# Side-chain replacements in an antibody Fv against a bacterial plasmid stabilization protein

Target, plasmid stabilization protein: MSRQVRWSNRAEKDLERLDRKVRQKIVAAVDRFAQTGQGDVKRLQGLKEETFRLRVGEWRVIFSQEETLLIVILRALPRSGAYHP

Starting Fv: VH: EVQLVQSGAEVKKPGASVKVSCKASGYTSSYGSVHWVRQAPGQGLEWIGGIYLDDGDTKYRQKFQGRVTMTADTSTSTVYMELSSLRSEDTAVYYCARNPGFPDDAIASDALVVWGQGTLVTVSS VL: DVQVTQSPSSLSASVGDRVTITCRSSQSVLSKRGFNYLSWYLHKPGKAPQLLIYEASYRVSGVPDRFSGSGSGTDFTLTISSLQPEDFATYYCMQDKGDTFTFGQGTKVEIK

Modelled complex:
């Protein structure tokens, strides 16, 4: 079962700030998850949206599943709050 | 078909503050952002800042840092811009504008797609 | 801070003329994923600005095809292939690559 991936404008700007190797690693992990379901995924507590975190090394990818075949990438952030107090 | 409706014109004295509202009709997405742009008489468009609707994060042009605050009230689909310590050069028409953040358009940039009608703020002694 | 400069500041043209407006950014606005963070707006007195072109070259639905955008990186062009009476306005480019956005100073297109 293969799912489509859409990157939000904010997620695109998150990727822009990354080193090439990190960006490529994140994009590859997202594509693998969308295509196979493989990945370190955890549901986040969202009141009205199903929001999830895919862990990629020191990074986390925040996404929602809007439809059965559509994944929307919301953010690509460093792991943990050491980056945001 | 989102429309942005702004609050009415304001007349203020130097040193005062102004708070302009921007209400969305048909507001349906938390992915987007709302930005404020002004035009002073005889001048071009000037971006002031923006607020992301998913987490309330704000980005401001440095010249406004410390004088501007942008907030969102998702229960009323309304965004606010408050500008303090007003000066005569702050006299301008203030626009809010929305980037939907996607979801059906293939727009990957933060282009400003929907605009409010503008709010004239006049600062005079 | 990315600076954006338009040329010319104003121009006079007749209906049917080809109009070209340029926009130059002080830094590349090309994303590492292959699109440009540049958009074009039309602004008439008494009305809100209107988005015409996004990502340098894509027309918004409903914008006439006489409007076209081109360029990449630092140099961009808006072209109106055959100017119409409703096209007399001020045109702005805007960059949005970083956290802060920058408009060009505007190009006023006048009749005559």

The prefixes H: and L: mark the binder's heavy and light chains, and unprefixed residues belong to the target. Numbering is sequential along each chain. None of these binders was made or assayed, so all structures and outcomes are computed predictions.

The site centred on a charged target helix. Initially, H:D54, H:D55 and H:D57 formed salt bridges with R10, as did H:D110 with K13, L:R33 with E12 and L:K97 with E16. On the adjoining strands, H:Y31 lay against E66 and L74. Each variant was built on and compared with the template, the best design up to that point.

## H:99 N to H, H:102 F to M, H:104 D to T

Combining N to H at position H:99, F to M at H:102 and D to T at H:104 was predicted to be deleterious. In the template, H:N99 hydrogen-bonded to N9, H:F102 contacted S8 and V72, and H:D104 grazed R6. The variant could not be placed reliably, leaving the cause unresolved.

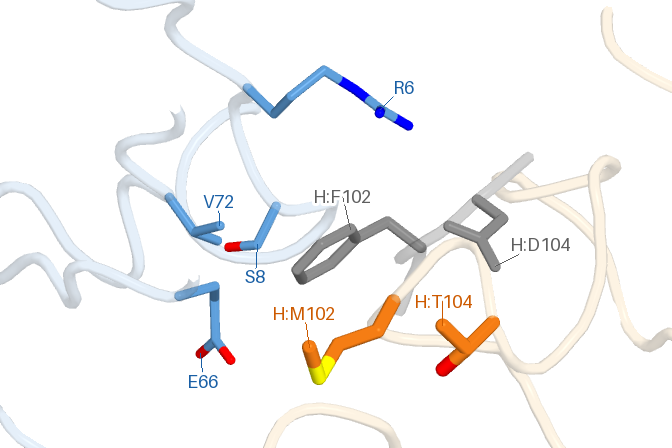
The H:102 F to M and H:104 D to T replacements, overlaid on the template pose near R6, S8 and V72 (old side chains gray, new orange, target blue). Here and below, any dashes link polar atoms that lie close in one sampled model; the text goes by what most predictions agree on, which may be fewer bonds.

## H:103 P to W, L:33 R to W

P to W at position H:103 with R to W at L:33 was far inferior by the score. H:P103 had skimmed R6, while L:R33 had paired with E12 and touched L15. No dependable complex emerged, perhaps because tryptophan was too bulky at either site.

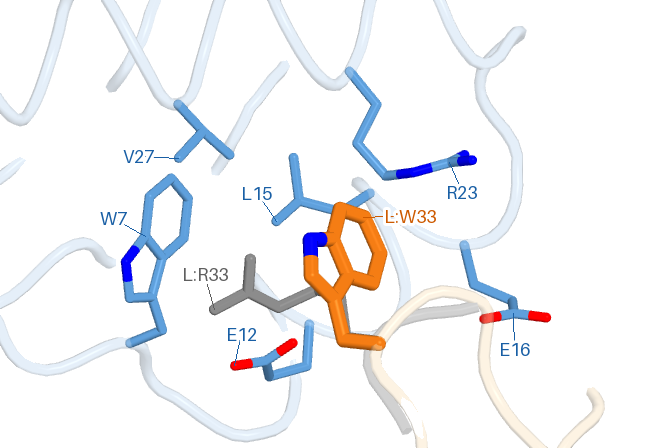
L:33 R to W, overlaid on the template pose near W7, E12 and L15.

## H:99 N to Q, L:32 K to N

N to Q at position H:99 plus K to N at L:32 was predicted to be strongly deleterious. The original residues had hydrogen-bonded to N9 and E16, respectively. These bonds may have been disturbed, but the variant's placement was too uncertain to tell.

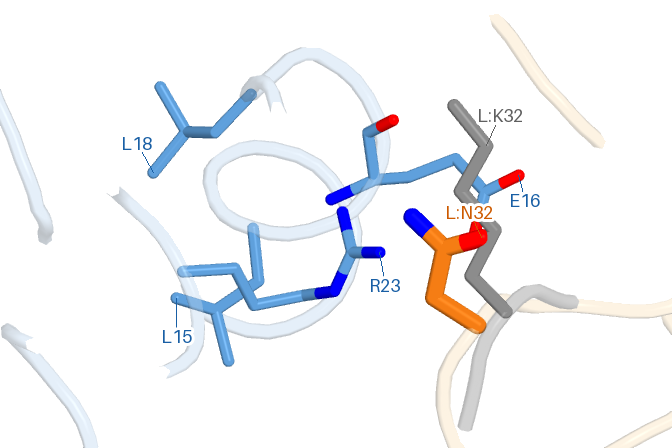
L:32 K to N, overlaid on the template pose near E16 and R23.

## L:33 R to F, L:35 F to Y

With R to F at position L:33 and F to Y at L:35, the variant was far superior by the score and became the template. L:F33 gave up the E12 salt bridge but lay against W7, E12, L15 and V27. L:Y35 moved from E12 to R6 and W7, hydrogen-bonding to the W7 backbone. Elsewhere, the H:N99 bond to N9 and the H:D110 bridge to K13 disappeared. Covering nonpolar surface and satisfying a backbone group probably outweighed these losses, although the replacements' contributions were not separated.

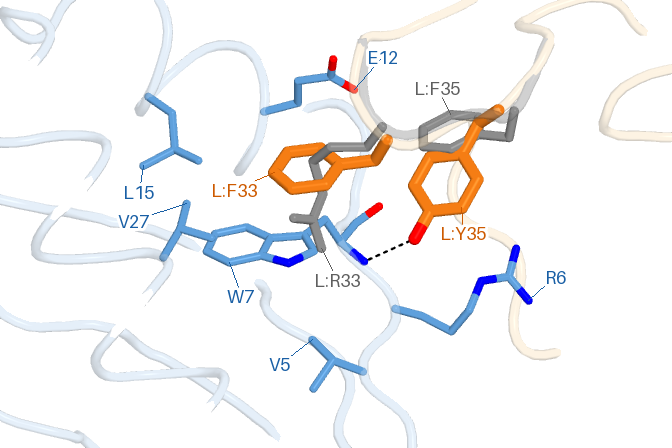
L:33 R to F and L:35 F to Y near R6, W7, L15 and V27, with the old binder overlaid on the new pose.

## H:31 Y to I, L:35 Y to F

A strongly deleterious effect was predicted for Y to I at position H:31 with Y to F at L:35. H:Y31 had covered I62, L74 and R75, and L:Y35 had bonded to W7. No trustworthy pose resulted, plausibly owing to loss of the former's ring or the latter's hydroxyl.

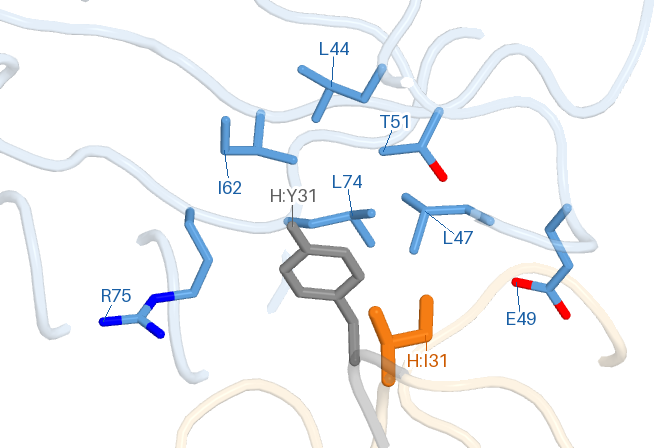
H:31 Y to I beside I62, L74 and R75.

## L:30 L to T, L:33 F to R, L:35 Y to F

L to T at position L:30, with the reversions F to R at L:33 and Y to F at L:35, was inferior by the score. Neither residue at L:30 held a lasting contact. The E12 salt bridge returned, but both reverted residues left W7, suggesting that this surface rewarded aromatic packing over charge pairing.

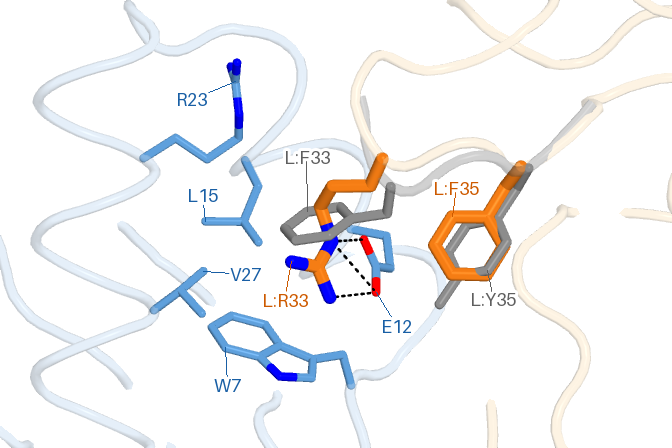
L:33 F to R and L:35 Y to F near W7, E12 and L15, with the old binder overlaid on the new pose.

## H:30 S to T

S to T at position H:30 was predicted to be about neutral and was not retained. The backbone hydrogen bond to E49 survived while the side-chain bond vanished, so the latter probably contributed little.

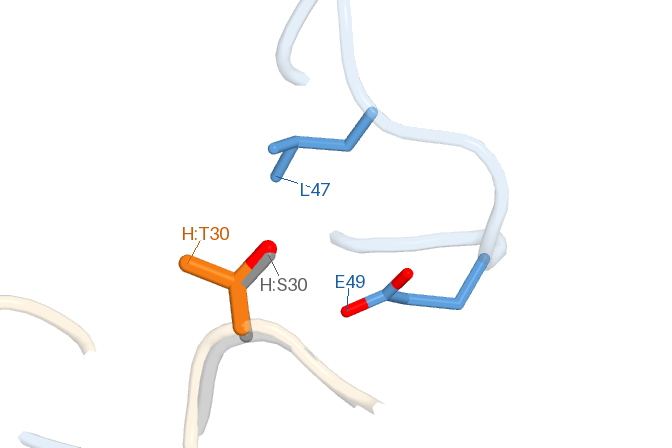
H:30 S to T beside L47 and E49.

## H:31 Y to M, L:35 Y to R

The variant carrying Y to M at position H:31 and Y to R at L:35 was far inferior by the score. H:M31 kept L74 but lost I62 and R75. L:R35 exchanged its R6 and W7 contacts for a salt bridge with E12. New ion pairs, here and elsewhere, apparently could not compensate for the tyrosines.

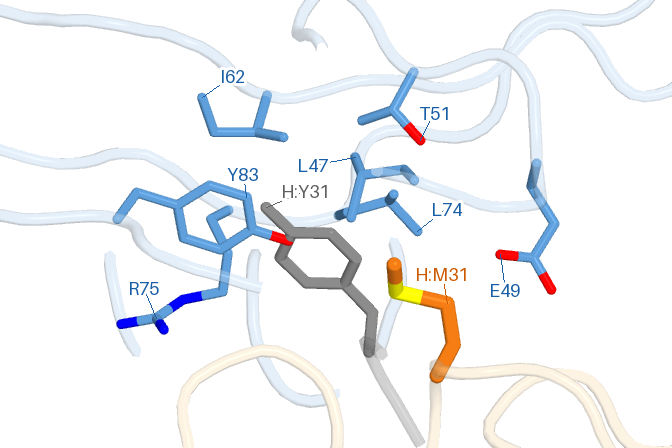
H:31 Y to M beside I62, L74 and R75.

## H:108 A to D

On its own, A to D at position H:108 was predicted to be strongly deleterious. H:A108 had formed a backbone-to-backbone hydrogen bond with N9, and the variant lacked a reliable pose. A carboxylate may have been costly to strip of water at such close range.

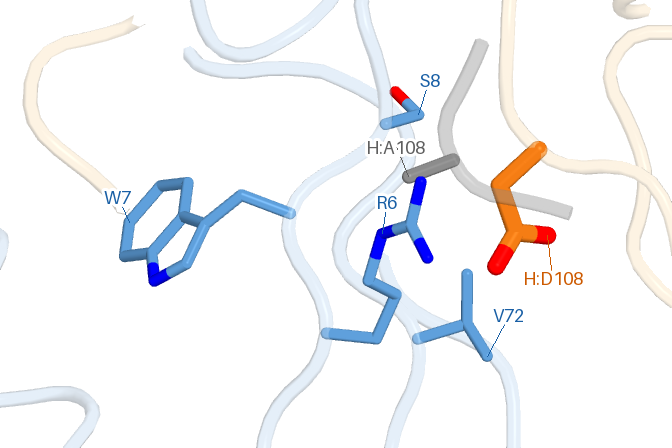
H:108 A to D beside R6, S8 and V72.

## H:110 D to L, L:33 F to R, L:101 F to E

Together, D to L at position H:110, F to R at L:33 and F to E at L:101 were far inferior by the score. They removed a hydrogen-bond partner of N9 and the ring against W7, and put a charge where L:F101 had brushed K13. Without a credible complex, their effects could not be distinguished.

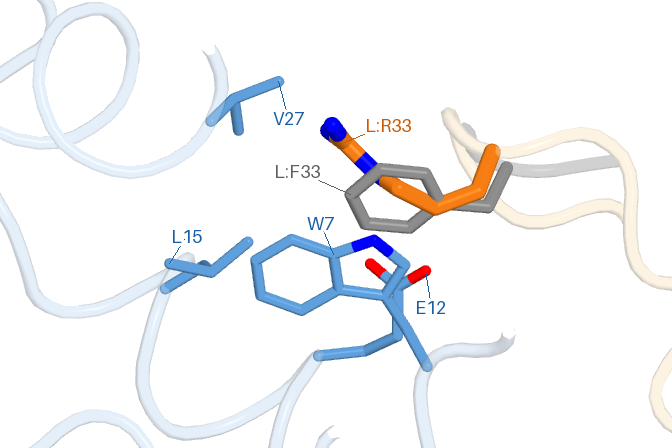
L:33 F to R beside W7, E12, L15 and V27.

## H:55 D to E, H:108 A to Y, L:99 D to N

D to E at position H:55, A to Y at H:108 and D to N at L:99 were jointly predicted to be deleterious. H:E55 kept the bridges to R10 and R75, and L:99 lost only a marginal K13 contact. H:Y108 preserved the N9 backbone bond and added packing against R6, S8 and V72. H:A106 lost its backbone bond to R6, but the contacts did not clearly explain the decline.

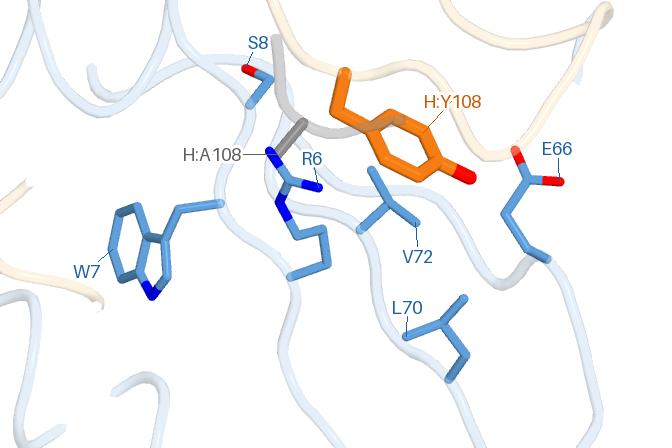
H:108 A to Y beside R6, S8 and V72.

## L:33 F to N

The single replacement F to N at position L:33 was far inferior by the score. Without the ring against W7, E12, L15 and V27, the binder could not be positioned with confidence. A small polar amide presumably suited this largely nonpolar patch poorly.

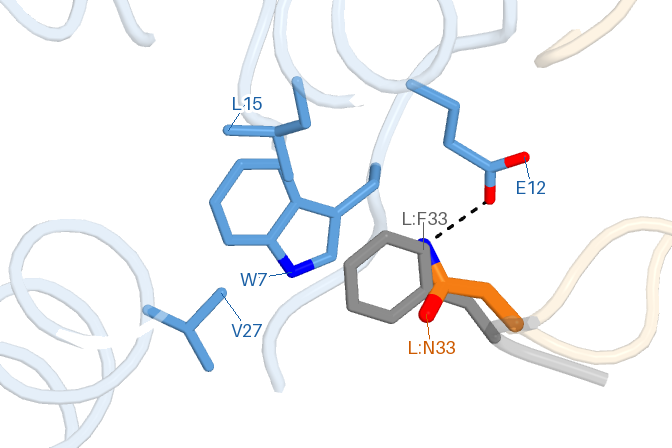
L:33 F to N beside W7, E12, L15 and V27.

## L:97 K to R

K to R at position L:97 was predicted to be beneficial and entered the template. The lysine, paired with E16 at the start, had by then only grazed K13. Arginine restored that salt bridge, probably through its longer reach and broad guanidinium group, and H:A108 gained contact with R6.

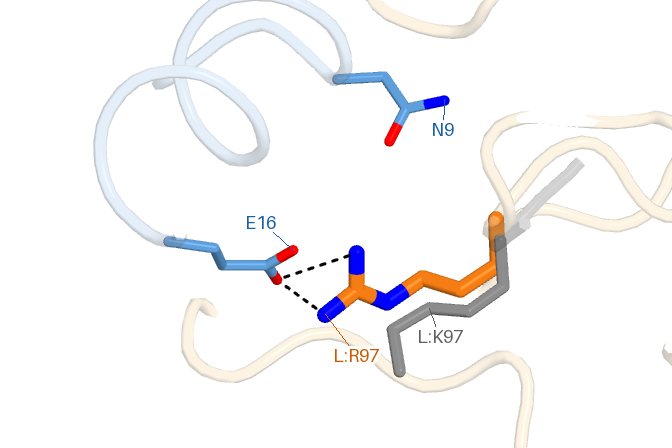
L:97 K to R beside N9 and E16.

## H:57 D to E, H:102 F to Y, L:32 K to D

The combination of D to E at position H:57, F to Y at H:102 and K to D at L:32 was superior by the score and was carried forward. Whereas H:D57 had scarcely reached R10, the longer H:E57 formed salt bridges with R10 and R17. H:Y102 kept E66 but lost V72, and L:32 traded like-charge proximity to R23 for the same with E16. The new bridges were a plausible source of the gain, though no variant isolated them.

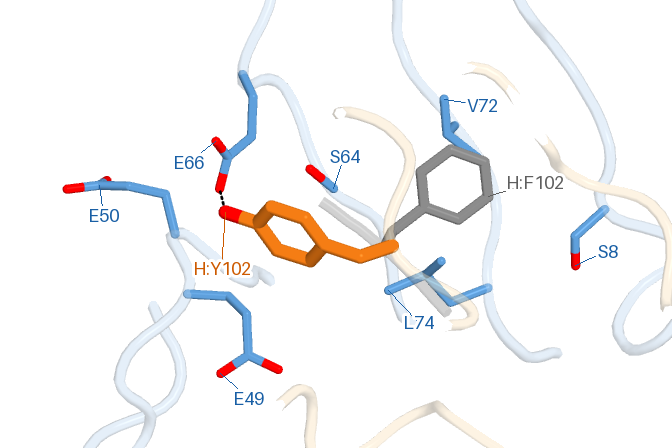
H:102 F to Y beside S64, E66 and V72.

## H:28 T to A, H:104 D to P, L:33 F to N

T to A at position H:28, D to P at H:104 and F to N at L:33 were together predicted to be strongly deleterious. Neither heavy-chain position engaged the target consistently before or after. L:N33 still touched W7 and gained a hydrogen bond to E12, but lost L15. This agreed with the result for asparagine alone, although altered loop shapes could also have contributed.

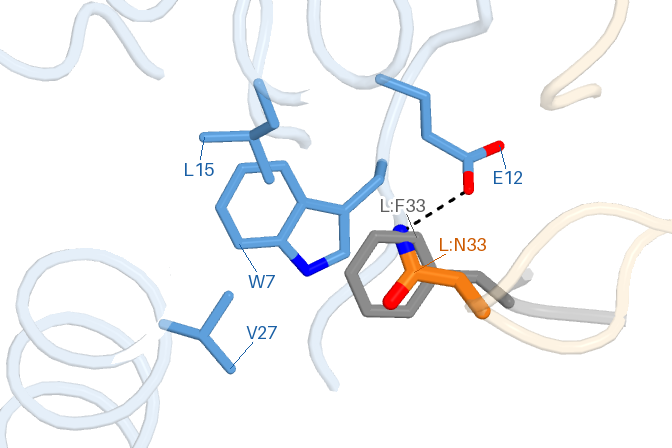
L:33 F to N beside W7, E12, L15 and V27.

## The resulting design

The best design carried H:E57, H:Y102, L:D32, L:F33, L:Y35 and L:R97. It was far superior to the starting Fv by the score, and its interface was modelled with confidence.

Final Fv: VH: EVQLVQSGAEVKKPGASVKVSCKASGYTSSYGSVHWVRQAPGQGLEWIGGIYLDDGETKYRQKFQGRVTMTADTSTSTVYMELSSLRSEDTAVYYCARNPGYPDDAIASDALVVWGQGTLVTVSS VL: DVQVTQSPSSLSASVGDRVTITCRSSQSVLSDFGYNYLSWYLHKPGKAPQLLIYEASYRVSGVPDRFSGSGSGTDFTLTISSLQPEDFATYYCMQDRGDTFTFGQGTKVEIK

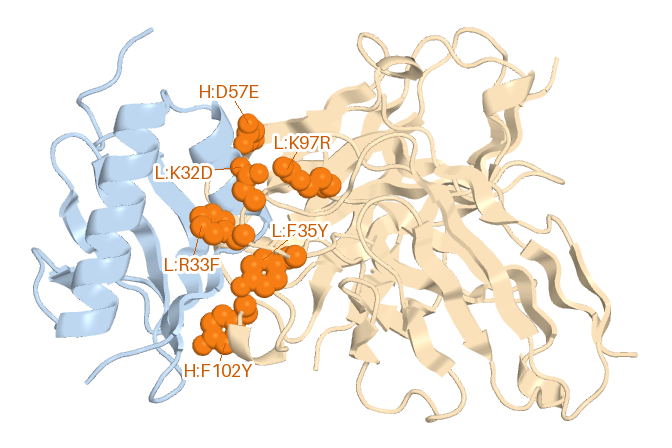
The final complex, with the target pale blue, the binder pale orange and side chains that differed from the start as orange spheres.

## What the predictions favored

The predictions favored aromatic packing around the charged helix. The clearest case was phenylalanine at L:33, against W7 and L15. Tyrosines at L:35, against R6, and H:31, against I62, L74 and R75, were also favored, though only in combined replacements.

The preferred charges complemented the target and were long enough to reach it: acids at H:54, H:55 and H:57 facing the R10, R17 and R75 cluster, and arginine at L:97 facing E16. Alanine suited H:108, whose backbone held N9 alongside H:D110, L:Y37 and L:D96.

The predictions disfavored asparagine or arginine at L:33, aspartate at H:108, and replacing the H:31 and L:35 tyrosines together. Variants that gained a salt bridge or hydrogen bond while surrendering aromatic packing at L:33, L:35 or H:31 were consistently inferior by the score.